Q: What is the target?

A: A cupin domain-containing protein from a Verrucomicrobiota bacterium, possibly just one domain of it. The binder is a nanobody.

Q: These are the starting sequences, each numbered sequentially.

Target: MPDITIKNLDEMERYAGSFQHGQQFFFAGKSLGLCTLGMNAIRMPPHWDHYPEHDHAADNEEELYIPLEGSGTLHAEGHTYPMQRGFLIRVGAATKRKIVPGPEGMTLLVLSNRPDSG

Nanobody: QVQLQESGGGLVQPGGSLRLSCAASGSISGGYAMGWYRQAPGKQREPVAISNSYGSIRYAEPVKGRFTISRDNAQNKVYLQMNSLKPEDTAVYYCWLRFRHLVLESWGQGTQVTVSS

Where is the site?

A: It spans strands and loops, including the target's aromatic Tyr15, Phe19 and Phe25, strand residues around Asn40 and Ser112, and an acidic loop containing Asp59 and Glu61. All structures and binding outcomes here are computed, not measured.

Q: Does changing the binder's glycine 30 to arginine and asparagine 52 to tyrosine improve binding, or is it a liability?

A: It's a predicted liability. In CDR1, Arg30 gains a hydrogen bond to the backbone of target Leu34, but neighbouring Ser29 loses its bonds to target Glu13 and Lys30. In CDR2, Tyr52 lies against target Ala58 and Asp59 without asparagine's bond to the Asp59 backbone. Either mutation could be responsible.

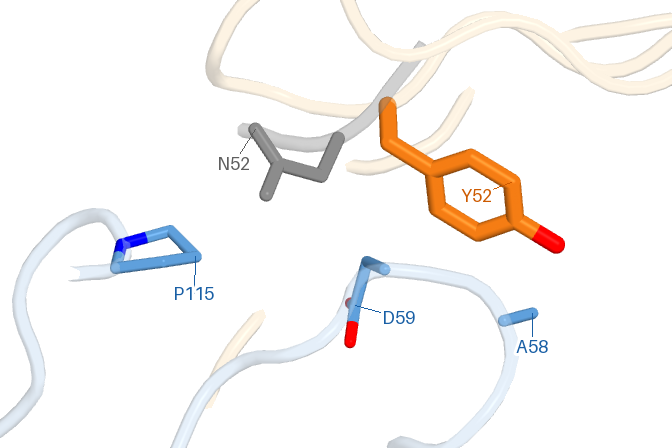
Asparagine 52 to tyrosine near target Ala58 and Asp59, with the old side chain gray, the new one orange and target residues blue. The close-ups each come from a single predicted structure, whose polar contacts are dashed; the text goes by what most predictions agree on, which may be fewer bonds.

Q: How does binding shift, if at all, with arginine 100 to leucine?

A: It shifts downward in the model. This CDR3 position keeps its backbone hydrogen bond to target Asn40 but stops resting on target Gly38. Binder Arg58 also loses its bond to the backbone of target Ala57.

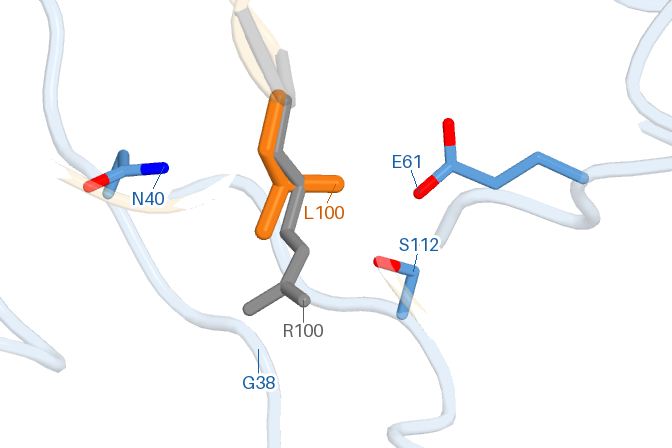
Arginine 100 to leucine near target Gly38 and Asn40.

Q: Do tyrosine 54 to phenylalanine and leucine 104 to proline tend to improve or spoil binding?

A: They are predicted to improve it, and this mutant becomes the working design. Phe54 gives up tyrosine's hydrogen bonds but stays against target Gly38, Ser112, Asn113 and Arg114, adding Glu61. Binder Asn52 and Ser53 also engage that glutamate. In CDR3, Pro104 meets target Phe19, whereas leucine met Tyr15. The hydroxyl at 54 looks dispensable, though neither mutation can be credited alone.

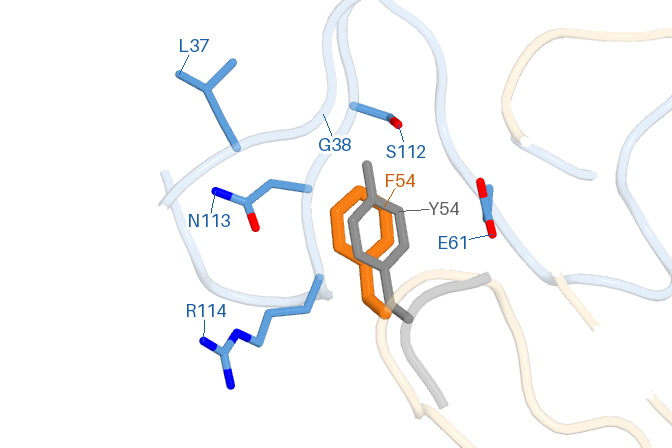
Tyrosine 54 to phenylalanine among target Gly38, Glu61, Ser112, Asn113 and Arg114.

Q: Characterise the effect of arginine 98 to tyrosine.

A: Strongly unfavourable: predicted binding suffers, and no reliable complex emerges. Arg98, in CDR3, forms a salt bridge with target Asp59 and hydrogen bonds to His56 and the Asp55 backbone. A neutral ring presumably cannot replace its charged, branching tip.

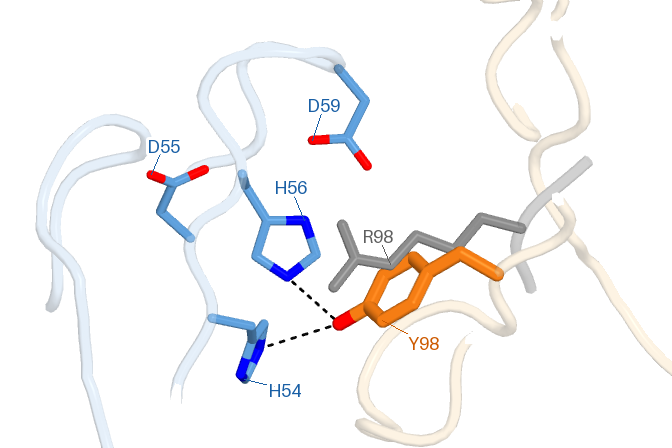
Arginine 98 to tyrosine near target Asp55, His56 and Asp59.

Q: Are serine 53 to lysine and leucine 102 to valine a help or a liability?

A: A severe predicted liability, leaving the binder's placement uncertain. In the working design, Ser53 hydrogen bonds to target Glu61, and Leu102 nestles against target Tyr15, Phe19 and Phe25. Lysine may be too long or valine too short, but their effects cannot be separated.

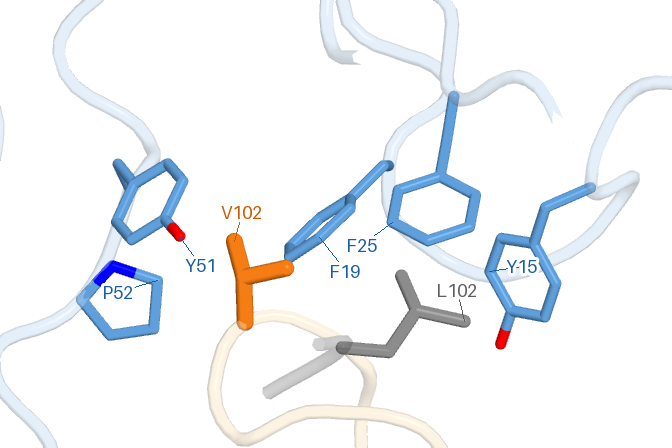
Leucine 102 to valine, laid onto the earlier design's pose, near target Tyr15, Phe19 and Phe25.

Q: Does binding shift with arginine 58 to asparagine?

A: It doesn't shift appreciably in the model. Arg58, in CDR2, bonds to the backbone of target Ala57 and leans on Asn60, while asparagine only grazes that loop. Those contacts seem to contribute little, and the working design keeps arginine.

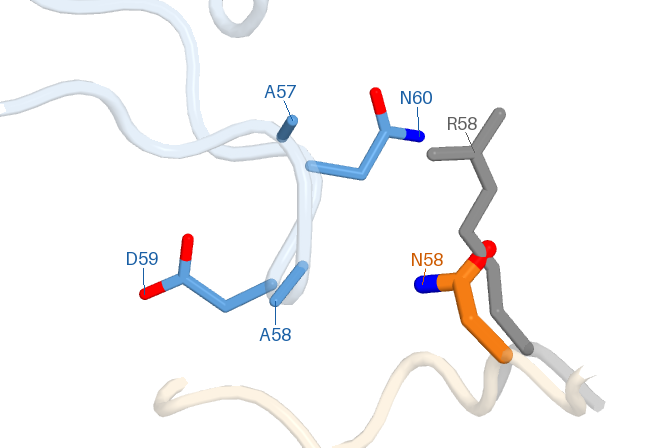
Arginine 58 to asparagine beside target Ala57 through Asn60.

Q: Does alanine 33 to glutamate tend to improve or spoil binding?

A: It is predicted to spoil it badly, with no dependable binding arrangement. Ala33, in CDR1, just brushes target Asp59. Glutamate would bring bulk and negative charge next to that acid, probably causing crowding or repulsion.

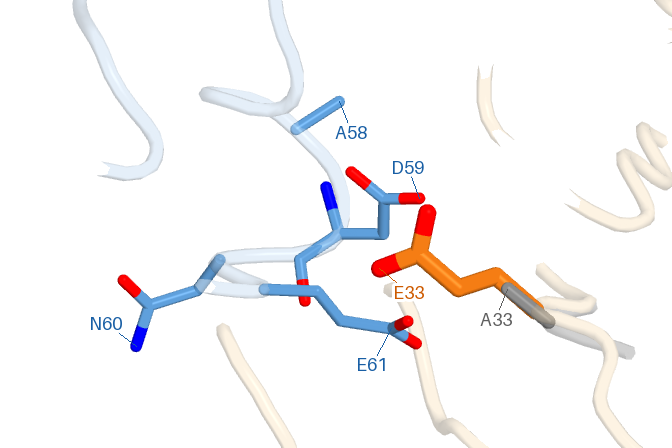
Alanine 33 to glutamate, laid onto the earlier design's pose, near target Asp59 and Glu61.

Q: Characterise alanine 33 to valine, arginine 98 to serine and leucine 102 to isoleucine together.

A: Highly unfavourable: the model cannot settle on a complex. Serine cannot supply arginine's salt bridge to target Asp59, a plausible cause. However, valine also adds bulk near that aspartate, and isoleucine alters the shape facing the target's aromatic patch.

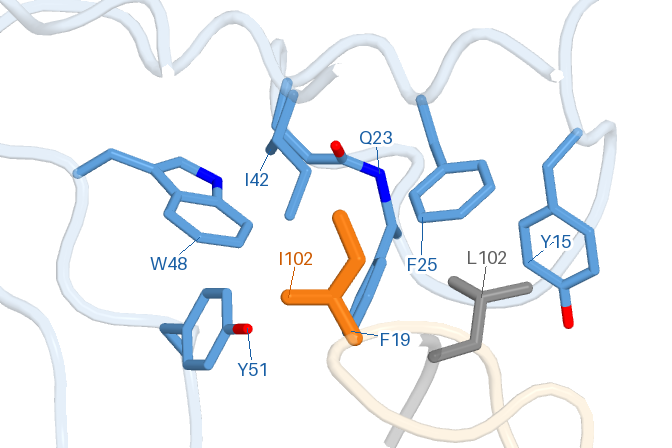
Leucine 102 to isoleucine, laid onto the earlier design's pose, near target Tyr15, Phe19 and Phe25.

Q: Does arginine 98 to lysine improve binding, or is it a liability?

A: It's a predicted liability. Lysine keeps the positive charge but hardly reaches target His56 and Asp59, losing the salt bridge and hydrogen bonds. Charge alone seems insufficient: arginine's longer reach and flat, hydrogen-donating guanidinium group probably matter too.

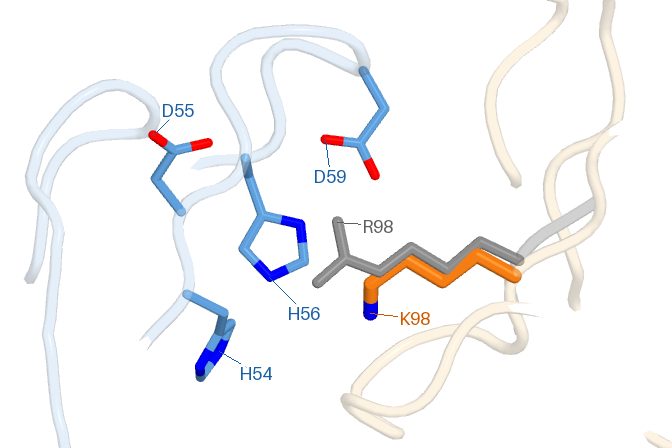
Arginine 98 to lysine near target Asp55, His56 and Asp59.

Q: How does binding shift with glycine 30 to lysine, alanine 33 to glycine and asparagine 52 to histidine?

A: Sharply downward in the prediction, with no trustworthy docking. Gly30 and Ala33 make only glancing contact, whereas Asn52 bonds to the backbone of target Asp59 and sits against Glu61. Disturbing that fit could be costly, but so could reshaping CDR1.

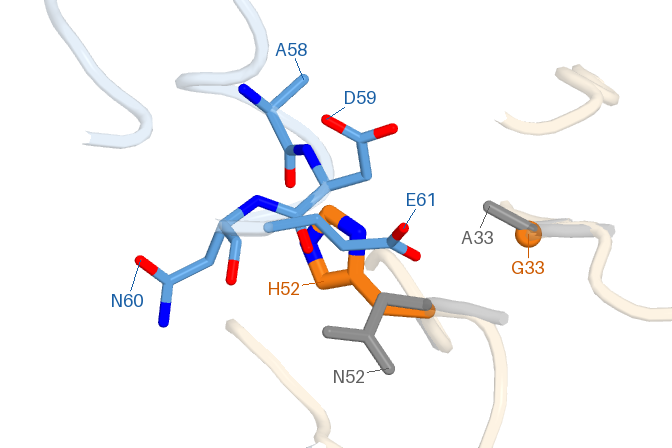
Asparagine 52 to histidine and alanine 33 to glycine, laid onto the earlier design's pose, beside target Ala58 through Glu61.

Q: Does leucine 102 to methionine tend to improve or spoil binding?

A: It seems to do neither in the model, so leucine stays. Methionine keeps contact with target Tyr15 and Phe25 and trades Phe19 for Phe27. A flexible hydrophobic chain apparently serves this patch about equally well.

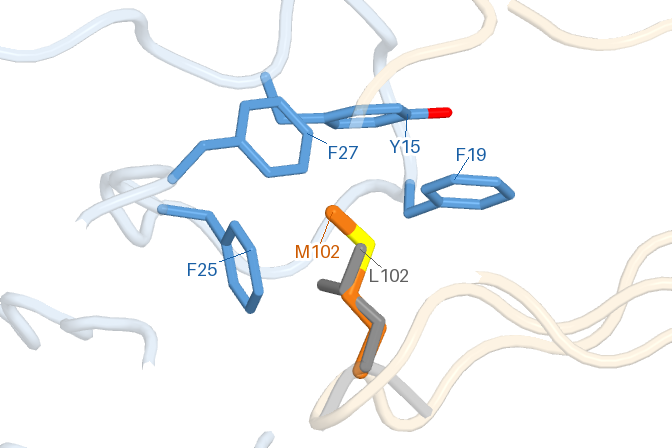
Leucine 102 to methionine among target Tyr15, Phe19, Phe25 and Phe27.

Q: Characterise the effect of proline 104 to alanine.

A: Neutral: predicted binding is essentially unaltered. Alanine touches target Phe19 just as proline does, suggesting that the rigid ring is not essential. The working design retains proline.

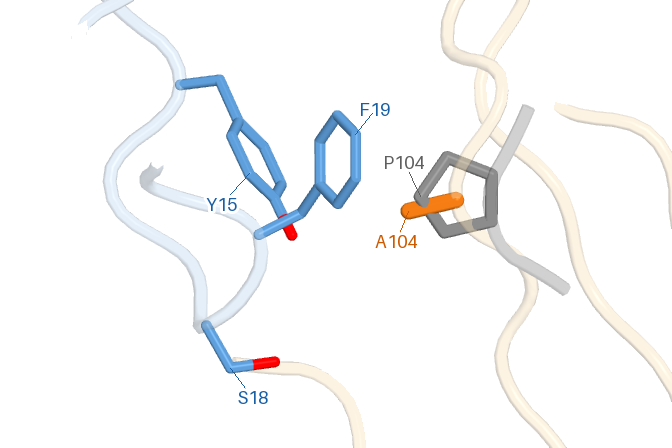
Proline 104 to alanine near target Tyr15 and Phe19.

Q: Are serine 29 to alanine, serine 53 to glycine and arginine 100 to histidine a help or a liability?

A: A major predicted liability, with no credible complex. The mutations remove the hydroxyl of Ser29, which bonds to target Glu13 and Lys30, and that of Ser53, which bonds to target Glu61. Histidine also puts a ring beside target Gly38. Lost hydrogen bonds may contribute, but no mutation is isolated.

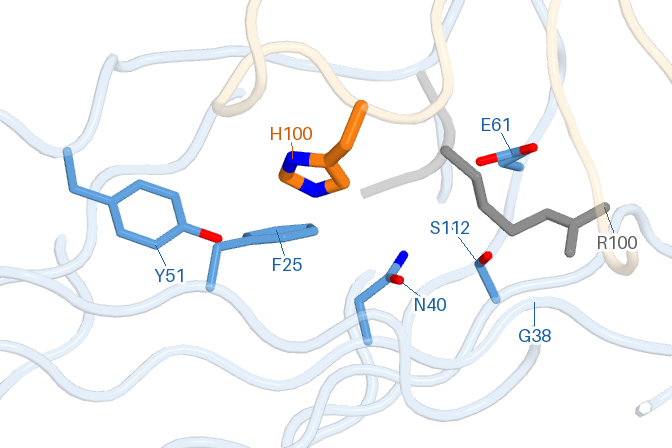
Arginine 100 to histidine near target Gly38 and Asn40.

Q: How does binding shift, if at all, with phenylalanine 99 to methionine?

A: It shifts upward in the model, making this the working design. Both side chains rest on target Tyr15, and binder Trp96 now meets target Asp59. Flexible methionine may let CDR3 settle better, though the contacts don't fully explain the gain.

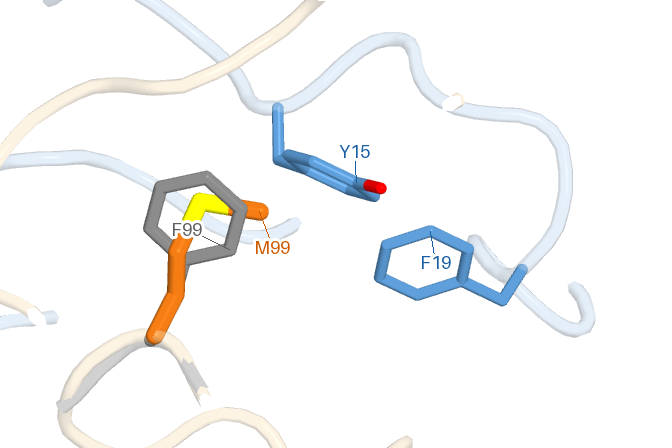
Phenylalanine 99 to methionine near target Tyr15 and Phe19.

Q: Do glycine 31 to arginine, serine 56 to threonine and arginine 100 to leucine tend to improve or spoil binding?

A: They are predicted to improve it, and all are carried forward. Arg31 skims target Leu34 through Gly38, where glycine made no steady contact. Thr56 sits against target Pro115, which serine only brushed, perhaps thanks to its extra methyl group. Leu100 keeps the backbone bond to target Asn40 and, this time, the Gly38 contact. It fared worse alone in the starting design, so either its surroundings matter or the other mutations outweigh its cost.

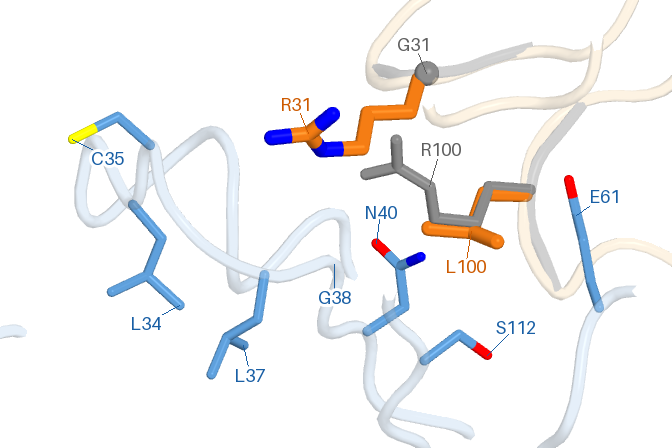
Arginine 100 to leucine and glycine 31 to arginine near target Leu34, Leu37, Gly38 and Asn40.

Q: Characterise the effect of leucine 102 to phenylalanine.

A: Neutral: computed binding is about the same, so leucine remains. Both contact target Tyr15, Phe19 and Phe25, and an aromatic partner offers these rings no evident advantage.

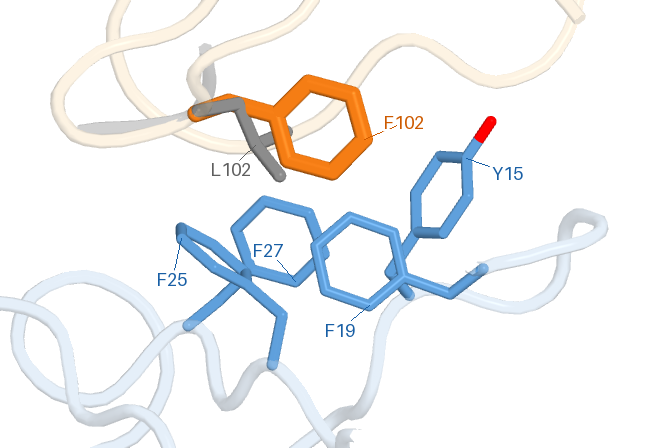
Leucine 102 to phenylalanine among target Tyr15, Phe19, Phe25 and Phe27.

Q: Which design is best overall?

A: The working design, which adds Arg31, Phe54, Thr56, Met99, Leu100 and Pro104 to the starting nanobody. It is predicted to bind far better, with a confidently modelled interface.

Final sequence: QVQLQESGGGLVQPGGSLRLSCAASGSISGRYAMGWYRQAPGKQREPVAISNSFGTIRYAEPVKGRFTISRDNAQNKVYLQMNSLKPEDTAVYYCWLRMLHLVPESWGQGTQVTVSS

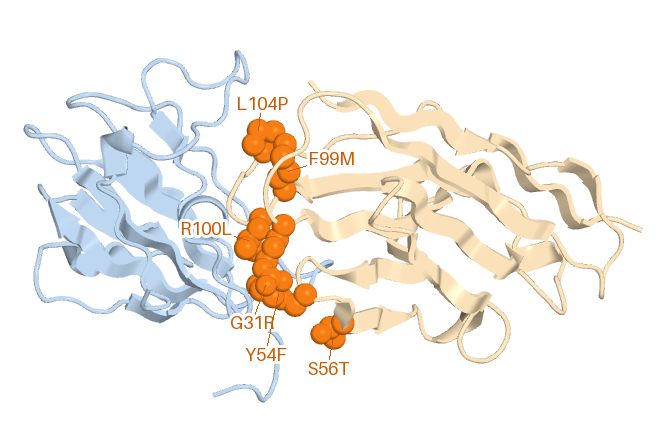
The whole final complex, with the target pale blue, the binder pale orange and side chains that differ from the start as orange spheres.

Q: What does this target want from a binder?

A: At the target's acidic loop, the predictions favour binder Arg98 paired with Asp59, a small Ala33 nearby, and compact polar residues at 52 and 53. Ser29 supplies further hydrogen bonds, though the evidence for these polar residues comes only from combined mutations.

At the target's aromatic patch, they favour hydrophobic side chains: methionine at binder position 99 and leucine, methionine or phenylalanine at 102. Binder Phe54 lies against target Ser112 through Arg114, while binder His101, never varied, hydrogen bonds to target Asn40 and Ser112. Binder positions 58 and 104 look more forgiving.

The predictions argue against replacing Arg98, even with lysine, and against placing glutamate at binder position 33, beside the target's own acid.